Student: The target is a VRR-NUC domain-containing protein from unclassified Caudoviricetes.

Target sequence: MRAFKVLLYLPLEATIMLERDVVKSIMNMLKKEYPGFWFKTHGGPFQIAGLPDILGCHKGKFIGIEVKLPGKEKNLTQKQKDIINKINLAGGIAFMATSAEYTRRRLHEKFRKTPTIPRRTRRSV

Starting binder: MREPFVAKTPAEREFGRAIDRLYHLLVEDPDASPEAIRRAGERVARLMEENGFTDDDFEPAAQ

The predicted pose of the binder on its target:
């Protein structure tokens, strides 16, 4: 029987991580765990100022992810908030993320969400 | 309108137009309706899926 080995990385790099490192971490997770097309709006073949840092799709949903460093969430601009809101109101999925783990949790909720309140007030046909 | 990348094929040109439309609605149109944005986003997603694009399919726009 193999025990699950928790590989504890408390690397010094986690305290000096650059935003591009967070973007790379999220992109690696998405390509592995959420099949679809994912691209960066900066630093890659696409140059689309003003859109969320990561765009893509999964299971027919358009997805936009704005990336900030942990502890730098206040750097999210009003324009970025407005774009996130527009995507969500349109039935897409958009949010600000500071890590791949946060992104994984948010997408897991969006794609496996189960209501906790039974549907008892719906009119019968 | 913006040129997000250099399109080399008709499919890439169509994808570029879909991205440009979505950009316009999200960034440039303060009154864009949720329905228009939904359609534009769904078109981008459909083109991604139908064409199987990868990063290697595109060149960056000229600076």
């Amino acid at each position: 029987m193999r025990a699950f080995k928790v590989l504890l990385y408390l690397p010094l790099e986690a305290t000096i991580m650059l935003e591009r490192d967070v973007v790379k971490s999220i992109m690696n997770m998405l390509k592995k765990e959420y099949p679809g097309f994912w691209f960066k709006t900066h630093g890659g073949p696409f140059q689309i100022a003003g859109l969320p840092d990561i765009l893509g799709c999964h299971k027919g949903k358009f997805i936009g992810i704005e990336v900030k460093l942990p502890g730098k969430e206040k750097n999210l601009t009003q324009k970025q908030k407005d774009i996130i809101n527009k995507i969500n109101l349109a039935g897409g999925i958009a949010f600000m993320a500071t890590s791949a783990e946060y992104t994984r949790r948010r997408l897991h909720e969006k794609f496996r969400k189960t209501p906790t309140i039974p549907r008892r007030t719906r009119r019968s046909v | 309108m913006r040129e997000p990348f250099v399109a080399k094929t008709p499919a890439e040109r169509e994808f570029g137009r879909a991205i440009d439309r979505l950009y316009h609605l999200l960034v440039e149109d303060p009154d864009a309706s949720p329905e228009a944005i939904r359609r534009a986003g769904e078109r981008v997603a459909r083109l991604m899926e139908e064409n199987g694009f990868t990063d290697d399919d595109f060149e960056p726009a000229a600076q």

Tutor: All structures and binding outcomes here are computed predictions, not measurements.

Student: How does I19L/G41S affect the binder's recognition of the target?

Tutor: Predicted recognition improves. In the binder's first helix, Leu19 meets target Ile48, whereas Ile19 met Phe39. In the second, Ser41 rests against target Phe62, which glycine only grazed. Binder Tyr23 and Glu49 also gain hydrogen bonds to the target's backbone. The fit seems snugger, though neither change can be credited alone. Both enter the working design.

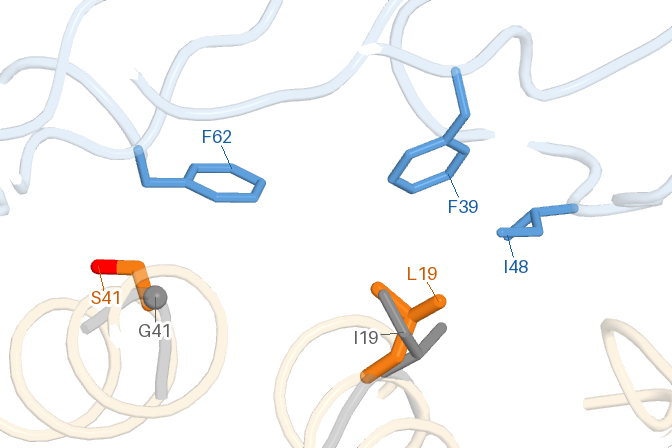
I19L/G41S with target Phe39, Ile48 and Phe62; in close-ups, old side chains are gray, new ones orange and target residues blue. Here and below, any dashes link polar atoms that lie close in one sampled model; the description keeps to bonds found in a majority of the models.

Student: Would P4E/E49N hurt how the binder sticks?

Tutor: Yes, it's predicted to hurt. Binder Pro4 lay against target Ile48 and shared a backbone hydrogen bond with Gln47. Binder Glu49 touched target Cys57 and hydrogen-bonded to Gly60's backbone. Neither replacement holds a contact; perhaps glutamate is too polar beside Ile48 and asparagine too short. The working design stays.

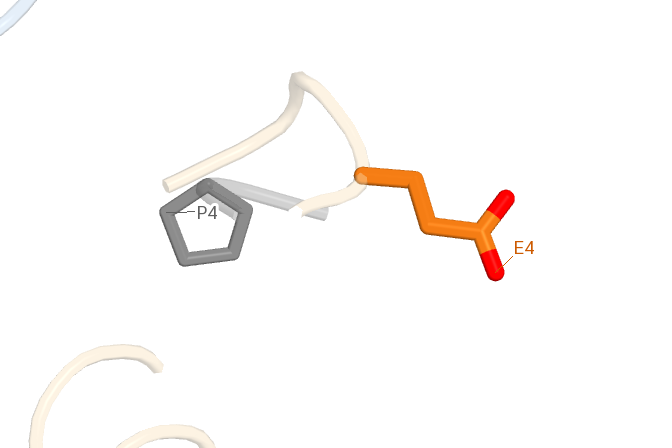
P4E, with the old binder overlaid on the new pose and no target residue near enough to draw.

Student: If the binder carried Y23F/M48L, would binding get stronger?

Tutor: No, it's expected to weaken. Without its hydroxyl, binder residue 23 loses the hydrogen bond to target Ala49's backbone, despite gaining nonpolar neighbours. Binder Leu48 keeps target Phe37 and Cys57 but misses Phe39 and Gly56, which the longer methionine reached. Either loss could matter, and neither change is kept.

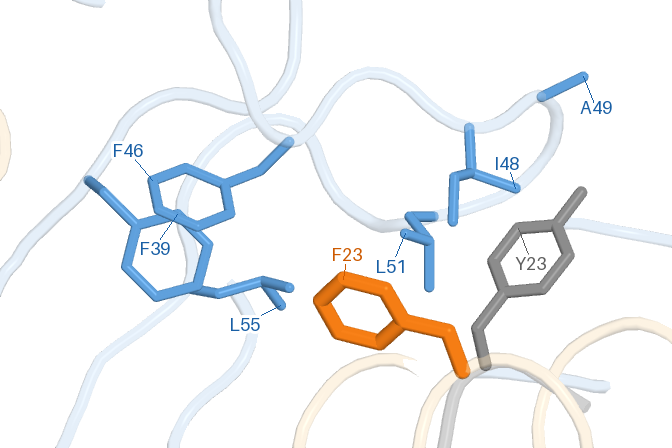
Y23F with target Phe39, Ile48, Ala49, Leu51 and Leu55.

Student: What does I37Q/P60W do to recognition?

Tutor: It suffers badly in the prediction, with no reliable placement of the binder. Binder Ile37, in the second helix, lay against target Lys86 and Ala90, and Pro60, in the tail, against Pro45. Polar glutamine or bulky tryptophan may spoil those close fits, so both are discarded.

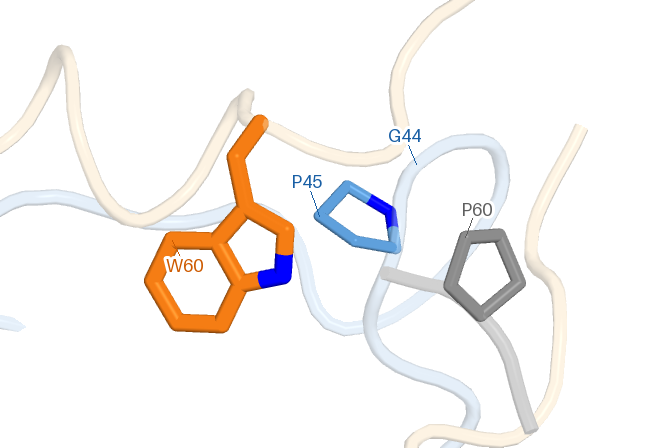
P60W overlaid on the earlier pose, with target Gly44 and Pro45.

Student: Would M48F/F58E hurt binding?

Tutor: Yes, the model says so, and the binder repositions. Of methionine's target partners, the stiffer Phe48 retains only Phe37. Binder Phe58 nestled against target Phe37, Pro45 and Phe46, a greasy patch that charged glutamate fails to engage. The pair is dropped.

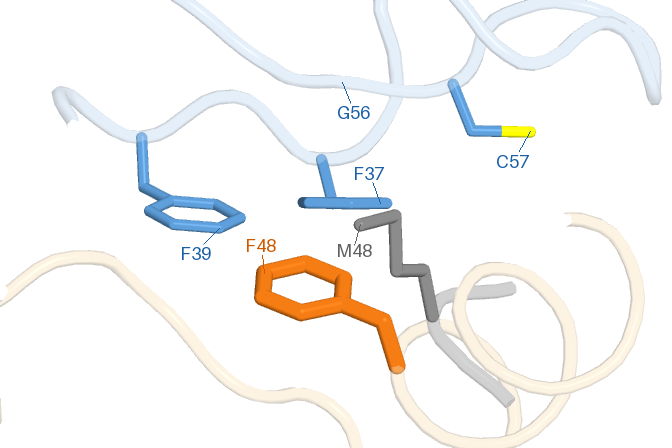
M48F with target Phe37, Phe39, Gly56 and Cys57.

Student: Would P4E/L26R strengthen binding?

Tutor: No, predicted binding weakens sharply, and no dependable complex emerges. Binder Leu26, late in the first helix, sat against target Leu51, Lys86 and Ile87. Arginine would bring positive charge to nonpolar surfaces beside a lysine. P4E appeared earlier with milder harm, so suspicion falls on Arg26. Neither stays.

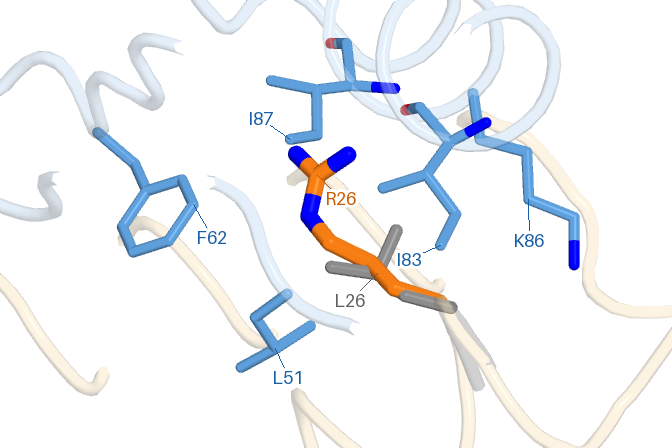
L26R overlaid on the earlier pose, with target Leu51, Ile83, Lys86 and Ile87.

Student: How does P34A/F53P affect recognition?

Tutor: Modelled recognition suffers. Binder Pro34, at the start of the second helix, touched target Leu89, which alanine only brushes. Binder Pro53 still meets target Phe37, but the whole binder moves, and its Pro4 and Phe15 lose contacts. The smaller side chains may brace it less well, and both are set aside.

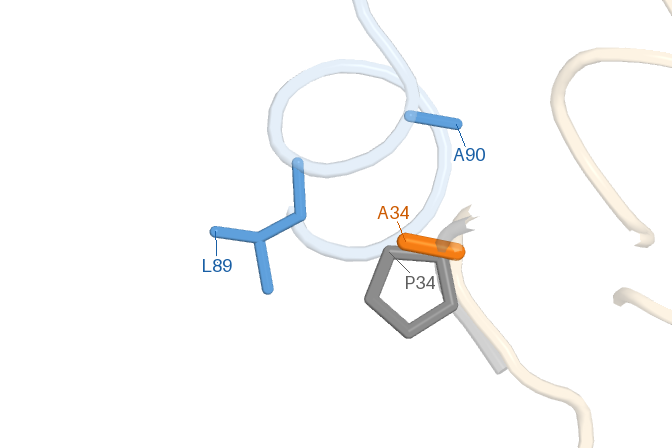
P34A with target Leu89 and Ala90.

Student: Would L26W/R38M hurt?

Tutor: Yes, severely: the prediction can't settle on a bound arrangement. Tryptophan is hydrophobic, but may be too large for Leu26's niche by target Leu51 and Ile87. Binder Arg38, which touched target Ala90, changes too, so the blame is uncertain. The working design stands.

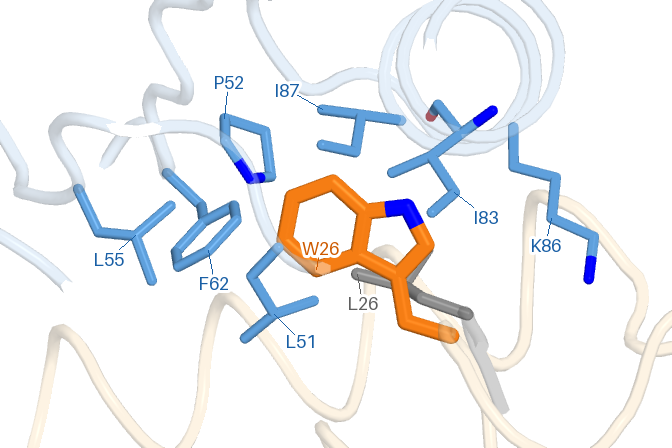
L26W overlaid on the earlier pose, with target Leu51, Phe62, Ile83, Lys86 and Ile87.

Student: With L19M/A61E, would binding get stronger?

Tutor: No, it should weaken instead. Binder Met19 gives up leucine's contact with target Ile48 and merely skims Phe39 and Leu55, suggesting that shape matters as well as greasiness. In the tail, Glu61 loses alanine's faint contact with target Pro45. Binder Tyr23's hydrogen bond also goes. Neither change is retained.

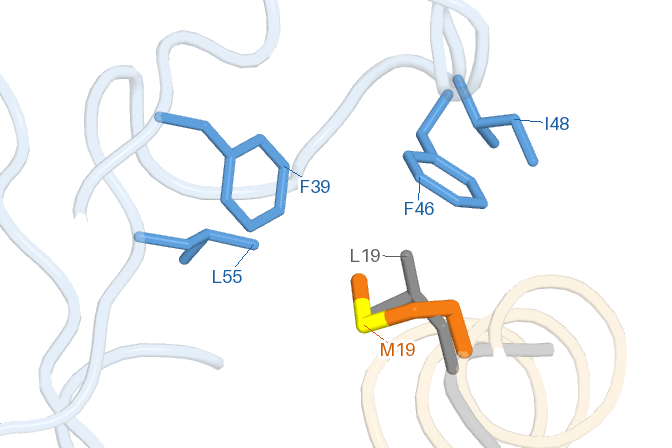
L19M with target Phe39, Phe46, Ile48 and Leu55.

Student: What happens to recognition with P34I/M48R?

Tutor: It's predicted to fall steeply, leaving no trustworthy pose. Arginine at binder position 48 would put a charge against target Phe37, Phe39 and Cys57, where methionine fitted. That seems the likelier problem, although replacing binder Pro34 beside target Leu89 could contribute. Both are dropped.

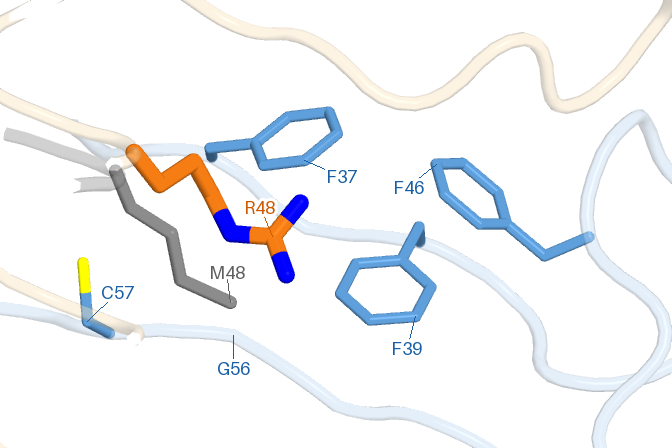
M48R overlaid on the earlier pose, with target Phe37, Phe39, Gly56 and Cys57.

Student: Would L26Y/S41N hurt how it sticks?

Tutor: Yes, heavily, by the prediction, which finds no convincing docking. Tyrosine puts another large ring at binder position 26, while asparagine enlarges binder Ser41 against target Phe62. Crowding at either spot is plausible, and the pair is discarded.

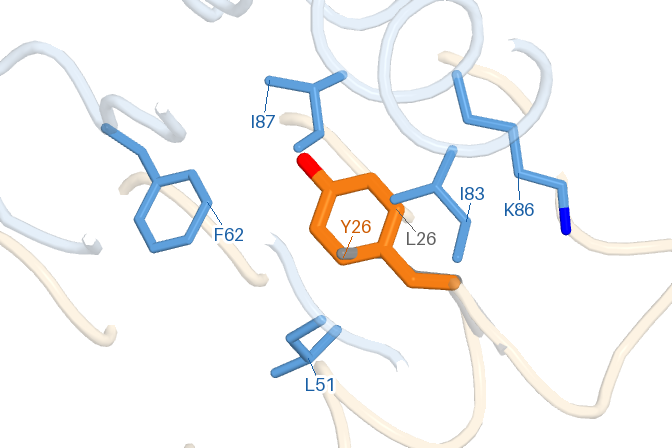
L26Y overlaid on the earlier pose, with target Leu51, Phe62, Ile83, Lys86 and Ile87.

Student: Would E49D/F58A make binding stronger?

Tutor: No, computed binding becomes much weaker, and the binder sits differently. Its Asp49 keeps the charge but apparently lacks the reach for target Cys57 and Gly60. Its Ala58 has no ring to cover target Phe37, Pro45 and Phe46. Neither holds onto the target, and neither is kept.

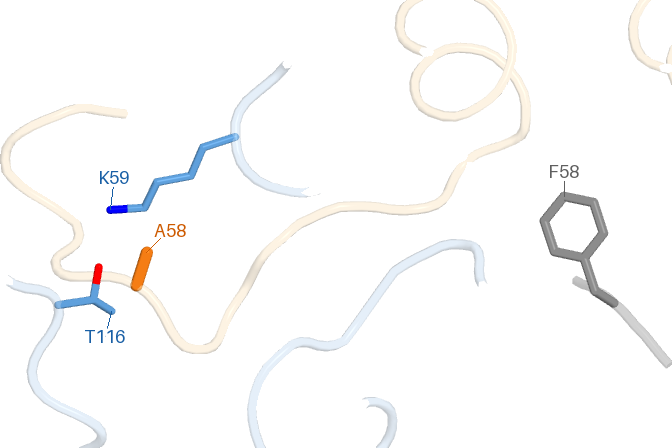
F58A, with the old binder overlaid on the new pose, and target Lys59 and Thr116.

Student: How does P4F/D55E affect recognition?

Tutor: Predicted recognition improves. Binder Phe4 preserves the backbone hydrogen bond with target Gln47 and offers Ile48 a larger nonpolar surface, while binder Phe15 gains target Phe39. Yet Glu55, in the loop after the second helix, loses aspartate's salt bridge to target Lys31 and makes only glancing contacts. The contacts therefore explain the gain only partly. Both changes join the working design.

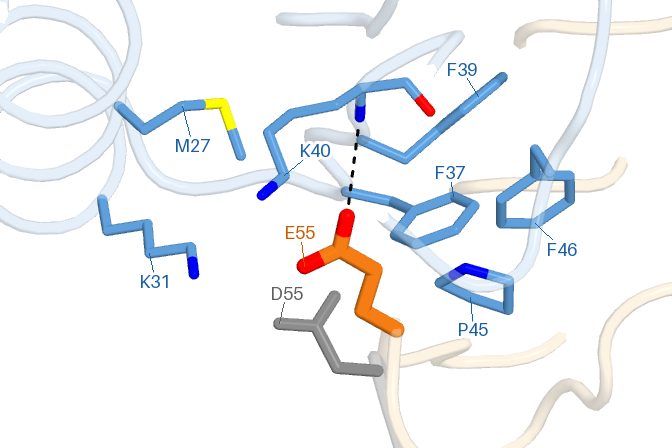
D55E with target Met27, Lys31, Phe37, Phe39, Lys40 and Pro45.

Student: Would L26R/E49Y hurt?

Tutor: Yes, the expected damage is large, with no credible binding position. Arginine again replaces the binder's nonpolar Leu26, and tyrosine removes the binder carboxylate that hydrogen-bonded to the backbone of target Lys59 and Gly60. Neither carries forward.

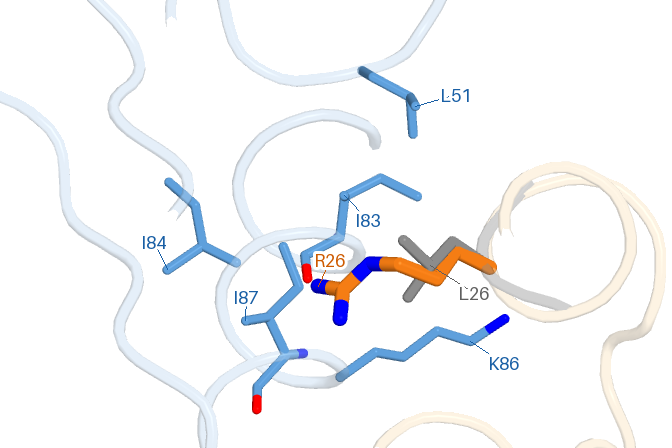
L26R overlaid on the earlier pose, with target Leu51, Ile83, Lys86 and Ile87.

Student: If it carried L26Q/P60I, would binding strengthen?

Tutor: No, it's predicted to weaken greatly, and the binder's placement becomes uncertain. Glutamine is neutral and nearer leucine's size, so polarity alone may be unwelcome by target Leu51 and Ile87. But binder Pro60, which met target Pro45, is also replaced. Both are left out.

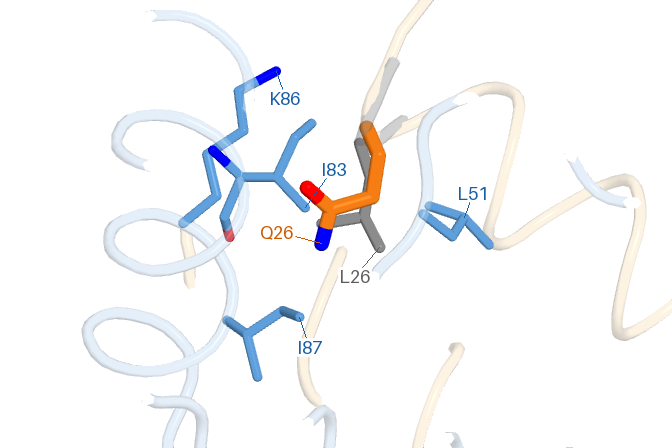
L26Q overlaid on the earlier pose, with target Leu51, Ile83, Lys86 and Ile87.

Student: What is the effect of F5V/L26R on recognition?

Tutor: It deteriorates sharply in the model, without a reliable complex. Valine removes the ring that binder Phe5 set against target Phe46. Still, Arg26 gives this result with every partner change tried, making it the stronger suspect. The working design is unchanged.

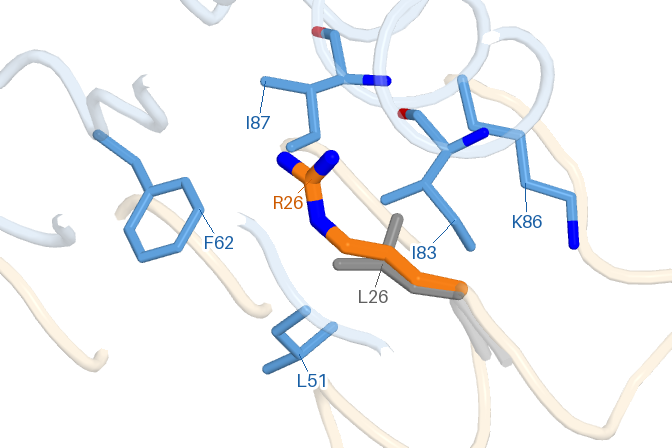
L26R overlaid on the earlier pose, with target Leu51, Phe62, Ile83, Lys86 and Ile87.

Student: Would F53V/E55D hurt binding?

Tutor: Yes, it's predicted to. Binder Val53 scarcely reaches target Phe37, where phenylalanine made ring-to-ring contact. The restored Asp55 touches target Phe39 without recovering its salt bridge, and binder Phe15 loses target Phe37 and Phe39. The aromatic cluster seems to loosen, so the candidate is dropped.

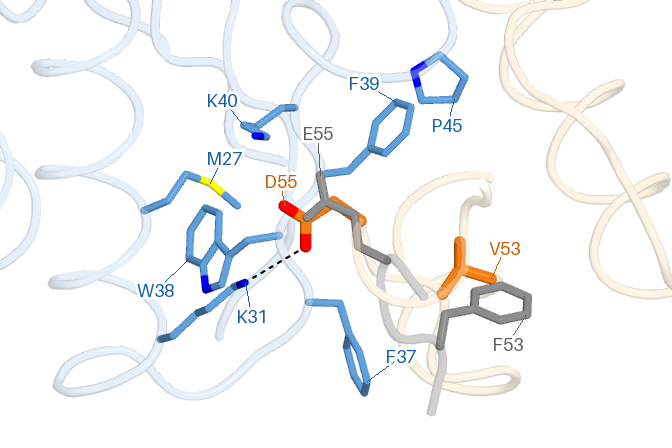
F53V/E55D with target Met27, Lys31, Phe37, Trp38, Phe39, Lys40 and Pro45.

Student: Would F4L/F58V give stronger binding?

Tutor: No, predicted binding is far weaker. Binder Leu4 still touches target Ile48 but loses the backbone hydrogen bond with Gln47. Binder Val58, though nonpolar, leaves target Phe37, Pro45 and Phe46, probably being too small to span them. Neither is adopted.

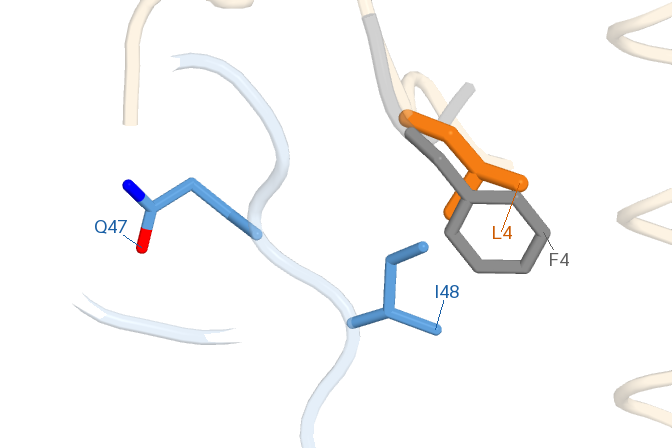
F4L with target Gln47 and Ile48.

Student: Which design comes out best?

Tutor: The one carrying P4F/I19L/G41S/D55E. Its modelled interface is confident, and its predicted binding is far better than the starting binder's.

Final sequence: MREFFVAKTPAEREFGRALDRLYHLLVEDPDASPEAIRRASERVARLMEENGFTEDDFEPAAQ

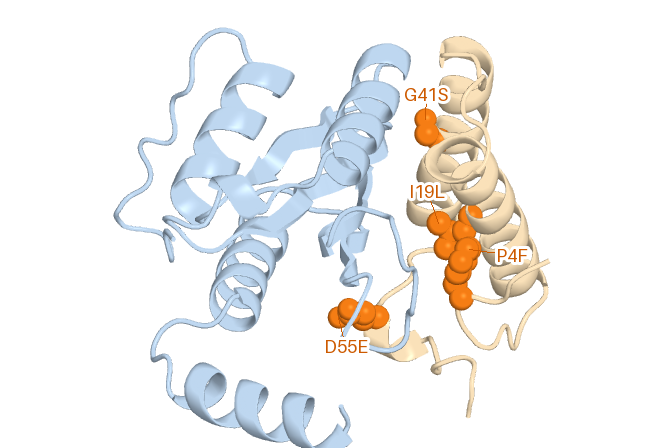
The final complex, with the target pale blue, the binder pale orange and side chains that differ from the start as orange spheres.

Student: So what does this target want from a binder?

Tutor: The predictions favor well-fitted nonpolar side chains, though paired changes leave individual contributions uncertain. On the binder, that means leucine at 26 against target Leu51, Lys86 and Ile87, and flexible methionine at 48 against target Phe37, Phe39 and Cys57. Phenylalanines at 5, 15, 53 and 58 cover the target's Phe37, Phe39, Pro45 and Phe46, while Phe4 and Leu19 meet its Ile48. Binder Ile37, a small Ser41 and Pro60 complete the fit.

They also favor polar groups that reach the target's backbone: binder Tyr23 to Ala49, and Glu49 to Lys59 and Gly60. What to avoid, by these predictions, is charge, polarity or large rings at binder position 26, charge or a less adaptable shape at 48, shortening Glu49, and losing the rings at 53 and 58.